# Swapping antibody residues against a bacterial peptidase-domain protein

The surface this antibody Fv covers combines nonpolar side chains on β-strands, exposed backbone and several basic residues. It belongs to a bacterial peptidase S24/S26A/S26B/S26C domain-containing protein. All structures and binding effects here are computed, not measured.

Target: MQVPERLAERAQFALRVRGDSMTEDQIEDGDLILIAPQASAANGEIVVALIDNEAATLKRLYHEGATVRLQPAHAALRPLRVPAAAVRLIGVVTAVLRQTRAR

Starting Fv: VH: EVQLVESGAEVKKPGSSVKVSCKASGDTFSAYDQSWVRQAPGQGLEWMGGILIILNTPNYAQKFQGRVTITADESTSTAYMELSSLRSEDTAVYYCARFGDIDVDSDVDLYYMAVWGQGTTVTVSS VL: QSALTQPASVSGSLGQSVTISCTGSSSDPWRFIFVSWYQQHPGKAPNLMIYDTNRASGVSNRFSGSKSGNTASLTISGLQAEDEADYYCSSLQLGPRNVFGGGTKLTVL

Structure prediction before any mutation:
């Protein structure tokens, strides 16, 4: 499998996606996502973040003043709005990799 | 449940090479990074290098650059670490470790070394 | 690669609490992510105890992790004899690199 060279130039690691919160952005359960560690992200970027230092969430991030909106890409799911102080950003998703014949 | 099983103990002469294998049980081998960590007698844990398996991309600690080669074989679910130009200071237990297998409440698997092999003792003596 | 600093040893009496610190570089504290704590008894492989601030599955609630800035802490309450072991922190560096602290020997008095 090949990763575009510009994505490989950033310091990155891989996480396995669980669940379906981003399926409308073509991120499916079991996909491998490459993460650039970052403390901040621009509006609309897909991020991995910890909320209250507990479960990791995979969402698009939007700044709304003192709050952050964590937007799923799934018609049946509602956005989560939290104080900015409750969010610790792990990083920004830079690539999605899917193995179709790997077992 | 994922388990990592390492190859057996080795006794080597200075100047030779050792290749330790790490076979993963289970079907998620390509999904996770894998690391190699060694521990000399009476010493702490020392990260040697790792491999992002899906990209087949190794990364080495500077101390071992030029002497270590880390590879993976997806068809056998086995990773390998080869250390060349062995010296007596390379006498250690060599562990493989792997990320994943962390609690299910997250939208992603977290990036922590959740599974460890049993360790392979390598003794370098004349 | 960046060193993680741990005290070489700590001690505490049965039933008391101890805290072991792990300090990373202050120059870029967001790179101090994916901090984890490992317990190692003599002759055994390391065992994951804490990932970030959460207990790994099966780990006693006497173990807790916390993190502030570039310092992570492992606190063990209600010390028991079996807690006597070596404890290591680890952190992800840039790229697929990892680093361990030097380890802390916990002695239970």
């Amino acid at each position: 499998m090949q990763v575009p060279e510009r994505l490989a130039e950033r310091a990155q690691f891989a996480l396995r996606v669980r669940g379906d919160s981003m399926t409308e952005d073509q991120i499916e359960d079991g996909d491998l996502i490459l993460i650039a560690p970052q403390a901040s992200a621009a509006n609309g970027e897909i991020v991995v973040a910890l909320i209250d230092n507990e479960a990791a969430t995979l969402k698009r991030l939007y700044h709304e003043g003192a709050t952050v909106r964590l937007q799923p890409a799934h018609a049946a799911l509602r956005p989560l709005r939290v104080p900015a102080a409750a969010v610790r950003l792990i990083g920004v998703v830079t690539a999605v990799l899917r193995q179709t014949r790997a077992r | 449940e994922v388990q990592l099983v390492e190859s057996g103990a080795e006794v080597k002469k200075p100047g030779s090479s050792v290749k330790v294998s790490c076979k993963a049980s289970g079907d998620t081998f390509s999904a996770y990074d894998q690391s190699w960590v060694r521990q000399a007698p009476g010493q702490g844990l020392e990260w040697m290098g790792g491999i992002l398996i899906i990209l087949n991309t190794p990364n080495y600690a500077q101390k071992f650059q030029g002497r270590v080669t880390i590879t993976a074989d997806e068809s056998t679910s086995t990773a390998y670490m080869e250390l060349s130009s062995l010296r007596s200071e390379d006498t250690a237990v060599y562990y493989c470790a792997r990320f994943g297998d962390i609690d299910v409440d997250s939208d992603v698997d977290l990036y922590y070394m959740a599974v460890w092999g049993q360790g392979t003792t390598v003794t370098v003596s004349s | 690669q960046s060193a993680l600093t741990q005290p070489a040893s700590v001690s505490g009496s049965l039933g008391q609490s101890v805290t072991i610190s792990c300090t990373g570089s202050s120059s870029d504290p967001w790179r101090f992510i994916f901090v984890s704590w490992y317990q190692q008894h003599p002759g055994k492989a390391p065992n994951l105890m804490i990932y970030d601030t959460n207990r790994a599955s099966g780990v006693s609630n006497r173990f807790s992790g916390s993190k502030s800035g570039n310092t992570a802490s492992l606190t063990i309450s209600g010390l028991q004899a079996e807690d006597e072991a070596d404890y290591y922190c680890s952190s992800l560096q840039l790229g697929p690199r990892n680093v361990f602290g030097g380890g802390t020997k916990l002695t239970v008095l």

Each chain is numbered sequentially. Binder residues are marked heavy or light, and unmarked residues belong to the target.

## Step 1: heavy Tyr111Ser, light Trp30Phe/Phe34Leu

Problem. Heavy Tyr111 rests on Phe13 and Leu15, light Phe34 on Phe13 and Ile90, and light Trp30 on the Pro37–Ala39 loop. How do smaller residues fare?

Solution. Predicted binding is reduced, so the starting design remains the current lead. Light Phe30 keeps the loop contacts, but heavy Ser111 disengages and light Leu34 only grazes Leu50 and Ile90. Thinner nonpolar coverage may be the cost.

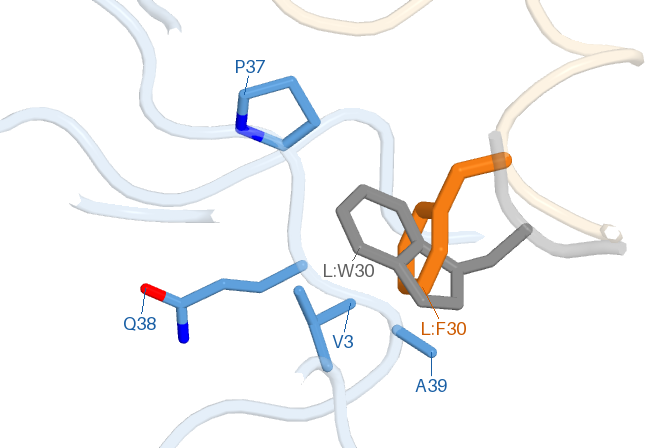
Light Trp30Phe beside Pro37–Ala39, with the old side chain gray, the new orange and target residues blue. Dashes in these pictures mark polar contacts in a single prediction; the text follows the consensus of the predictions, so the two can differ.

## Step 2: heavy Asp107Gly/Tyr111Asp, light Gly95Ile

Problem. In CDR-H3, heavy Asp107 pairs backbones with Arg18 and Ala56, hydrogen-bonds to Thr57 and Leu58, and salt-bridges Lys59. Heavy Tyr111 covers Phe13 and Leu15, while light Gly95 skims Gln12. What follows?

Solution. The variant comes out far behind in the prediction, with no reliable placement. Stripping a polar network while putting charge against nonpolar residues probably contributes.

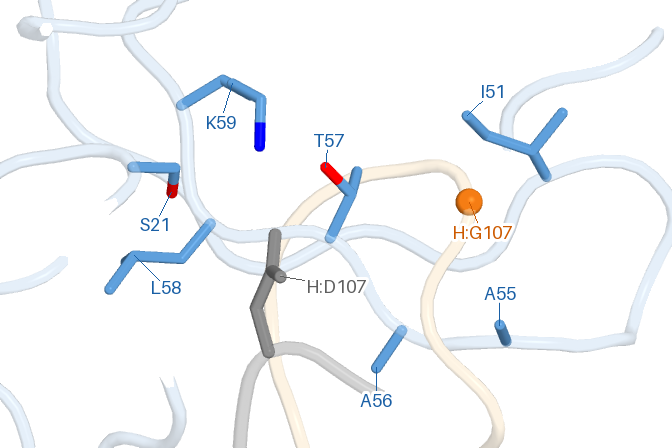
Heavy Asp107Gly, overlaid on the earlier pose, near Ala56–Lys59.

## Step 3: heavy Val104Ser, light Pro96Ala

Problem. Heavy Val104 leans on Arg18, and light Pro96 in CDR-L3 brushes Gln12. What does replacing them do?

Solution. Predicted binding is improved, and both swaps are kept. Heavy Ser104 has no lasting contact, while light Ala96 reaches Phe13, a nonpolar pairing that may explain the gain.

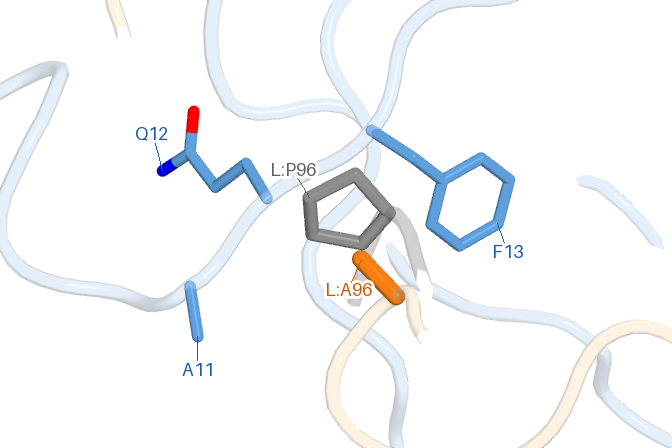
Light Pro96Ala near Ala11–Phe13, with the old binder overlaid on the new pose.

## Step 4: light Trp30Phe/Arg31Ala/Leu94Glu

Problem. Light Trp30 now touches Ala39, light Leu94 touches Pro37, and light Arg31 has no steady partner. Does the prediction move?

Solution. Predicted binding is essentially unchanged, and the current lead stays. Light Glu94 loses Pro37, but light Phe30 and light Ala96 reach it, and light Ala31's backbone bonds to Arg88. These changes may cancel.

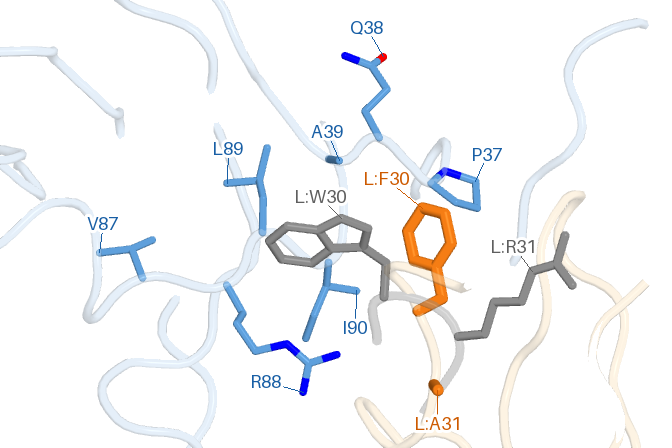
Light Trp30Phe/Arg31Ala with Pro37–Ala39 and Arg88.

## Step 5: heavy Leu55Lys/Asp107Ser, light Gly95Met

Problem. Heavy Leu55 in CDR-H2 lies against Leu34 and Leu97, heavy Asp107 holds its polar network, and light Gly95 grazes Ala11. How do the replacements compare?

Solution. They underperform badly in silico, leaving no trustworthy pose. Serine cannot salt-bridge Lys59, and lysine probably suits the leucine patch poorly.

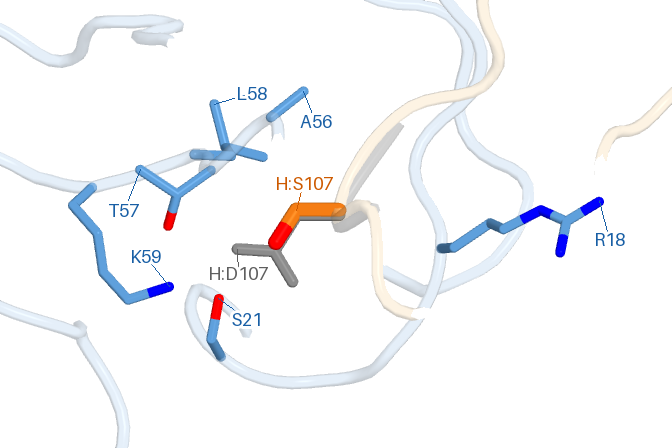
Heavy Asp107Ser among Arg18 and Ala56–Lys59.

## Step 6: light Phe34Gly/Gly95Ala

Problem. Light Phe34 in CDR-L1 covers Phe13, Leu15 and Ile90, while light Gly95 skims Ala11. What is the effect?

Solution. Predicted affinity is lower. Neither new residue holds a contact, and the binder shifts, plausibly because glycine offers that nonpolar patch no side chain.

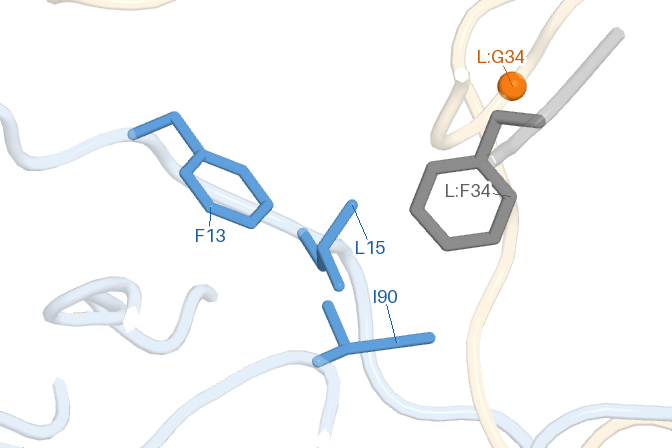
Light Phe34Gly facing Phe13, Leu15 and Ile90.

## Step 7: heavy Ser106Gly, light Phe34Leu/Leu94Glu

Problem. Heavy Ser106 sits on Ala55 and hydrogen-bonds to Ala56's backbone. Light Phe34 covers its nonpolar patch, and light Leu94 meets Pro37. Which way does this go?

Solution. The variant comes out ahead in the prediction and becomes the current lead. Light Leu34 retains Ile90, heavy Gly106 makes only glancing contacts, light Glu94 makes none, and heavy Tyr32 stops resting on Arg16. The contacts do not explain the gain.

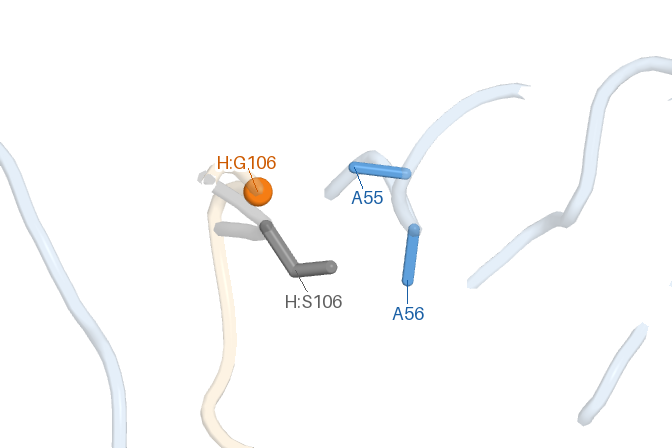
Heavy Ser106Gly beside Ala55 and Ala56.

## Step 8: heavy Phe29Gln/Asp107Gly, light Trp30Leu

Problem. Heavy Phe29 touches Arg103, heavy Asp107 retains its network, and light Trp30 rests on Pro37. What happens?

Solution. Predicted binding is reduced, and the pose moves. Light Leu30 meets Pro37 and Gln38, heavy Gln29 disengages, and heavy Gly107 keeps only the backbone bond to Arg18. The lost network is the likeliest cause.

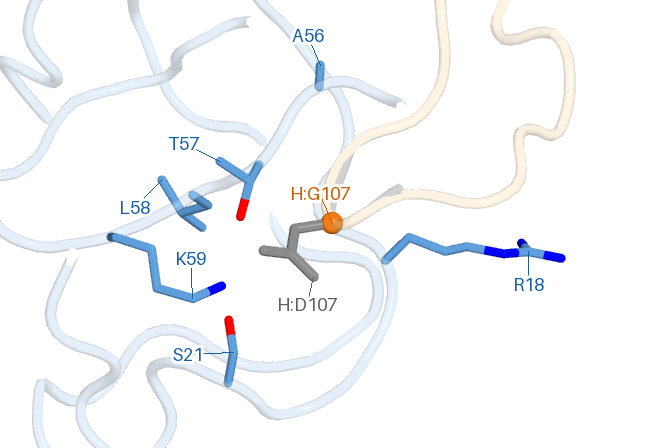
Heavy Asp107Gly with Arg18 and Ala56–Lys59.

## Step 9: heavy Ser30Glu/Asp107Tyr

Problem. Heavy Ser30 brushes Arg16, while heavy Asp107 engages Arg18 and Ala56–Lys59. How do larger residues fare?

Solution. Predicted affinity is far lower, with no dependable pose. A bulky, neutral ring probably cannot reproduce aspartate's close polar bonds, though the glutamate may also contribute.

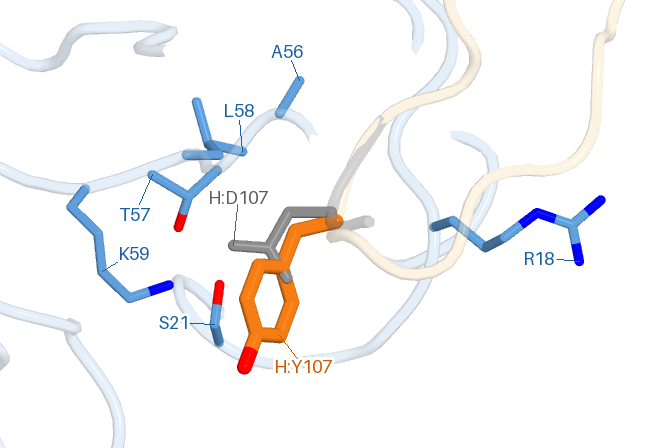
Heavy Asp107Tyr near Arg18, Thr57 and Lys59.

## Step 10: heavy Val108Trp/Asp109Tyr, light Ala96Ser

Problem. Heavy Val108 nestles against Leu15 and Val48. Heavy Asp109 pairs backbones with Arg16 and salt-bridges Arg18, and light Ala96 touches Gln12 and Pro37. What is the result?

Solution. Predicted binding is sharply reduced, and the binder cannot be placed confidently. Crowding and a lost charge pair are plausible reasons.

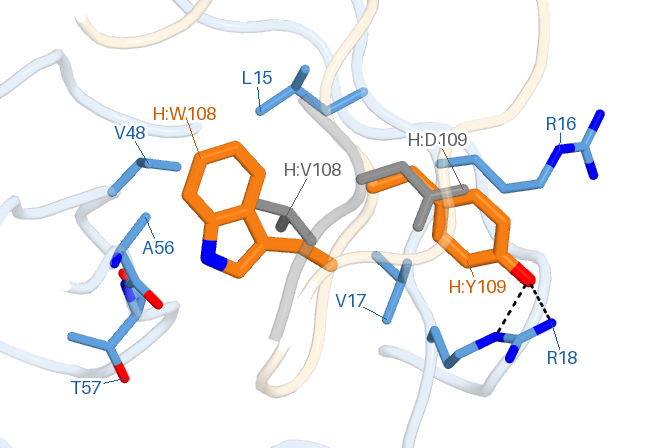
Heavy Val108Trp/Asp109Tyr with Leu15–Arg18 and Val48.

## Step 11: heavy Tyr32Ala/Asp33Ile/Asp103Pro

Problem. Heavy Tyr32 lies on Leu32, heavy Asp33 skims Phe13 and Ala14, and heavy Asp103 salt-bridges Arg18. How does a less polar set compare?

Solution. It underperforms in silico. Heavy Ile33 settles on Phe13, but heavy Ala32 loses contact and heavy Pro103 merely grazes Arg18. The losses apparently outweigh the new packing.

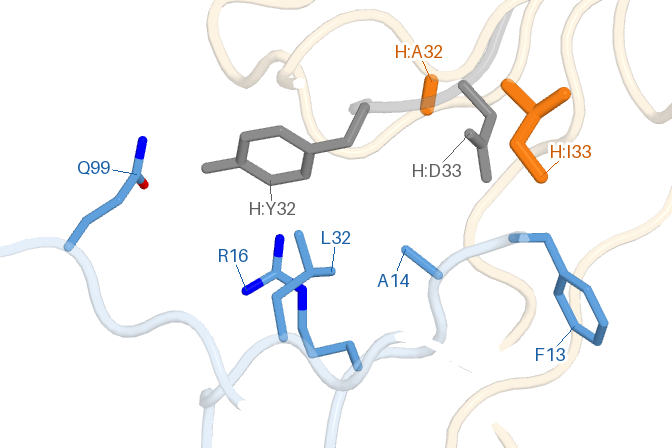
Heavy Tyr32Ala/Asp33Ile near Phe13, Ala14 and Leu32.

## Step 12: heavy Asp27Ser/Phe29Val/Tyr111Phe

Problem. Heavy Phe29 leans on Arg103, which heavy Asp27 brushes. Heavy Tyr111 covers Phe13–Leu15 and bonds to Ala14's backbone. What changes?

Solution. Predicted affinity is about level, so the current lead stands. Heavy Phe111 lies along Ala14–Arg16, and both Arg103 contacts vanish. Those contacts and the tyrosine hydroxyl appear dispensable.

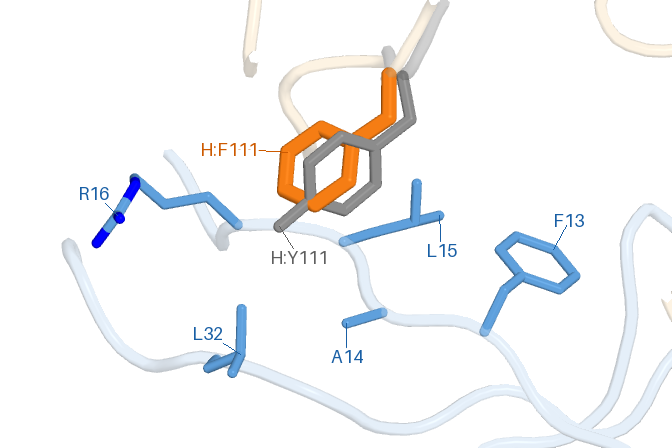
Heavy Tyr111Phe along Phe13–Arg16.

## Step 13: heavy Asp101Pro/Tyr111Thr, light Trp30Phe

Problem. Heavy Asp101 salt-bridges Arg16, heavy Tyr111 covers Phe13–Leu15, and light Trp30 touches Pro37. Where does this combination land?

Solution. It outperforms the current lead in silico and replaces it. Heavy Pro101 has no steady partner, heavy Thr111 keeps Leu15, light Phe30 spans Pro37 and Gln38, and heavy Val108 gains Leu58. CDR-H3 may seat better, but no single swap can be credited.

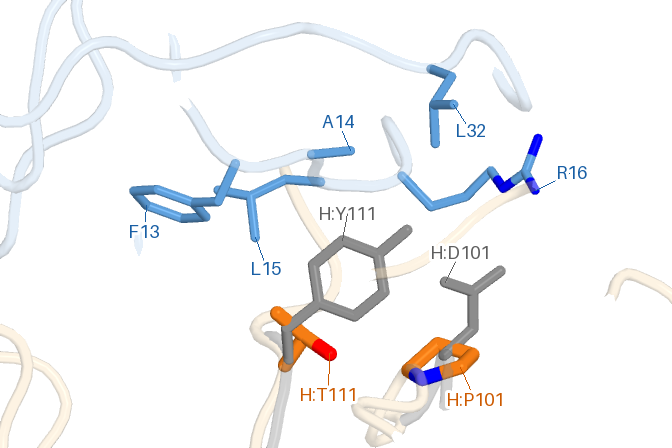
Heavy Asp101Pro/Tyr111Thr beside Phe13–Arg16.

## Step 14: heavy Ala31Lys, light Phe32Leu/Val35Leu

Problem. Heavy Ala31 grazes Ala14, Arg16 and Leu32. Light Phe32's backbone bonds to Arg88, and light Val35 has no lasting contact. What do the swaps do?

Solution. Predicted affinity is higher, and all three carry forward. Heavy Lys31 lies against Leu32, while neither new leucine engages. Some contacts with Phe13 and Arg16 go, but heavy Pro101 now meets Arg16, and heavy Asp103 and heavy Asp109 salt-bridge it. The benefit may therefore be indirect.

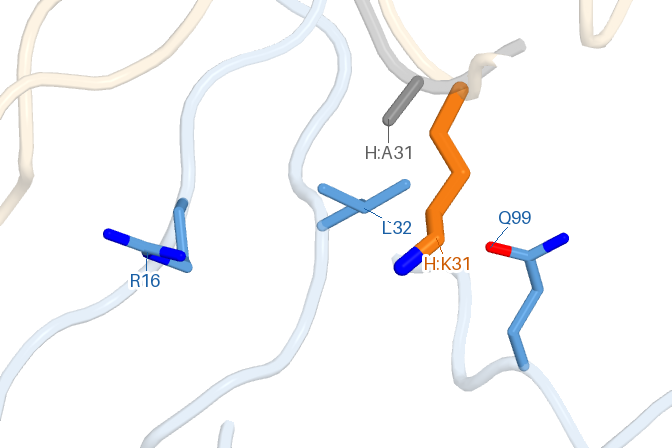
Heavy Ala31Lys with Arg16, Leu32 and Gln99.

## Step 15: heavy Asp103Tyr/Val108Trp

Problem. Heavy Asp103 salt-bridges Arg16 and Arg18, and heavy Val108 fits among Leu15, Val48 and Leu58. How do aromatics compare?

Solution. They fall far behind in the prediction. The binder shifts, heavy Trp108 lands on Leu50, Ala56 and Ile90, and heavy Tyr103 simply leans on Arg18. Heavy Asp109 also loses its Arg16 bridge. Excess bulk and lost charge pairing probably both matter.

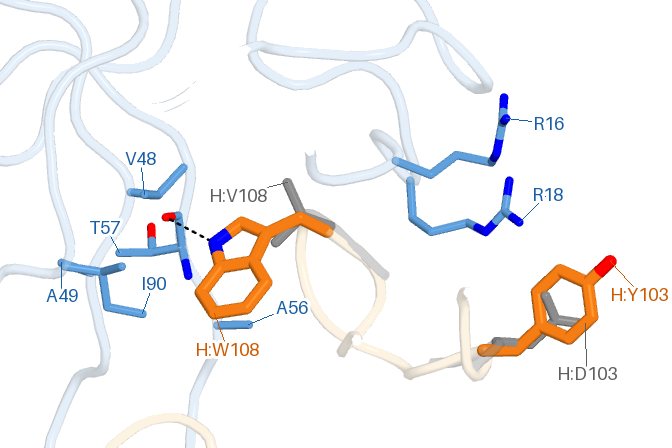
Heavy Asp103Tyr/Val108Trp near Arg16, Arg18, Val48 and Ile90.

## Step 16: heavy Thr57Lys/Thr111Tyr, light Arg97Thr

Problem. Heavy Thr57 skims Ala8, heavy Thr111 touches Leu15, and light Arg97 rests on Phe13. What is the outcome?

Solution. Predicted binding is reduced. Heavy Lys57 bonds to the Ala8 and Arg10 backbones, and heavy Tyr111 to that of Arg16. However, light Thr97 and heavy Leu52 leave Phe13 as light Leu92 reaches it, and heavy Tyr32 loses Ala14 and Leu32. The new contacts may displace more useful packing.

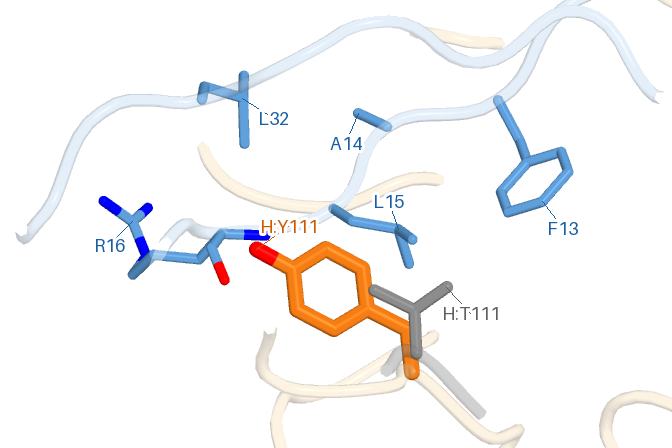
Heavy Thr111Tyr beside Phe13–Arg16 and Leu32.

## What this target wants

The best design comes from step 14, with predicted binding far better than at the start. It carries heavy Ala31Lys/Asp101Pro/Val104Ser/Ser106Gly/Tyr111Thr and light Trp30Phe/Phe32Leu/Phe34Leu/Val35Leu/Leu94Glu/Pro96Ala.

Final Fv: VH: EVQLVESGAEVKKPGSSVKVSCKASGDTFSKYDQSWVRQAPGQGLEWMGGILIILNTPNYAQKFQGRVTITADESTSTAYMELSSLRSEDTAVYYCARFGPIDSDGDVDLTYMAVWGQGTTVTVSS VL: QSALTQPASVSGSLGQSVTISCTGSSSDPFRLILLSWYQQHPGKAPNLMIYDTNRASGVSNRFSGSKSGNTASLTISGLQAEDEADYYCSSLQEGARNVFGGGTKLTVL

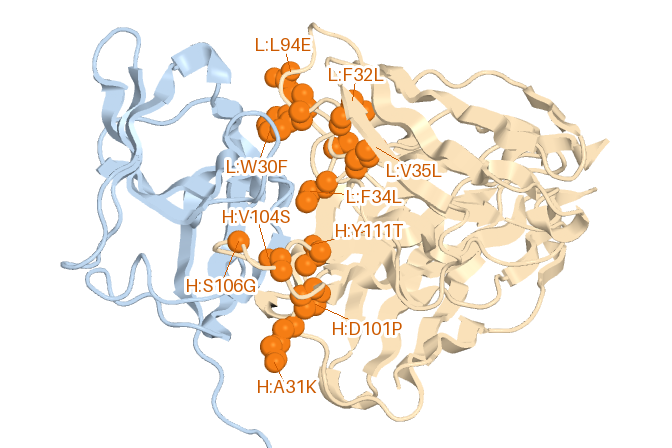
The final complex, with the target pale blue, the binder pale orange and changed side chains as orange spheres.

Because swaps come in groups, preferences at single positions are inferred. The predictions favor a CDR-H3 built around heavy Asp107, which bonds to target backbone, Thr57 and Lys59. They also favor compact, nonpolar heavy Val108 against Leu15, Val48 and Leu58, with aspartates at heavy 103 and 109 facing Arg16 and Arg18.

Around this core, they favor heavy Tyr32 on Leu32 and nonpolar coverage of Phe13, Leu15, Pro37 and Ile90, where light Phe30, light Leu34 and heavy Thr111 are large enough. They disfavor replacing heavy Asp107, putting bulky aromatics at heavy 103, 108 or 109, and removing the side chain at light 34.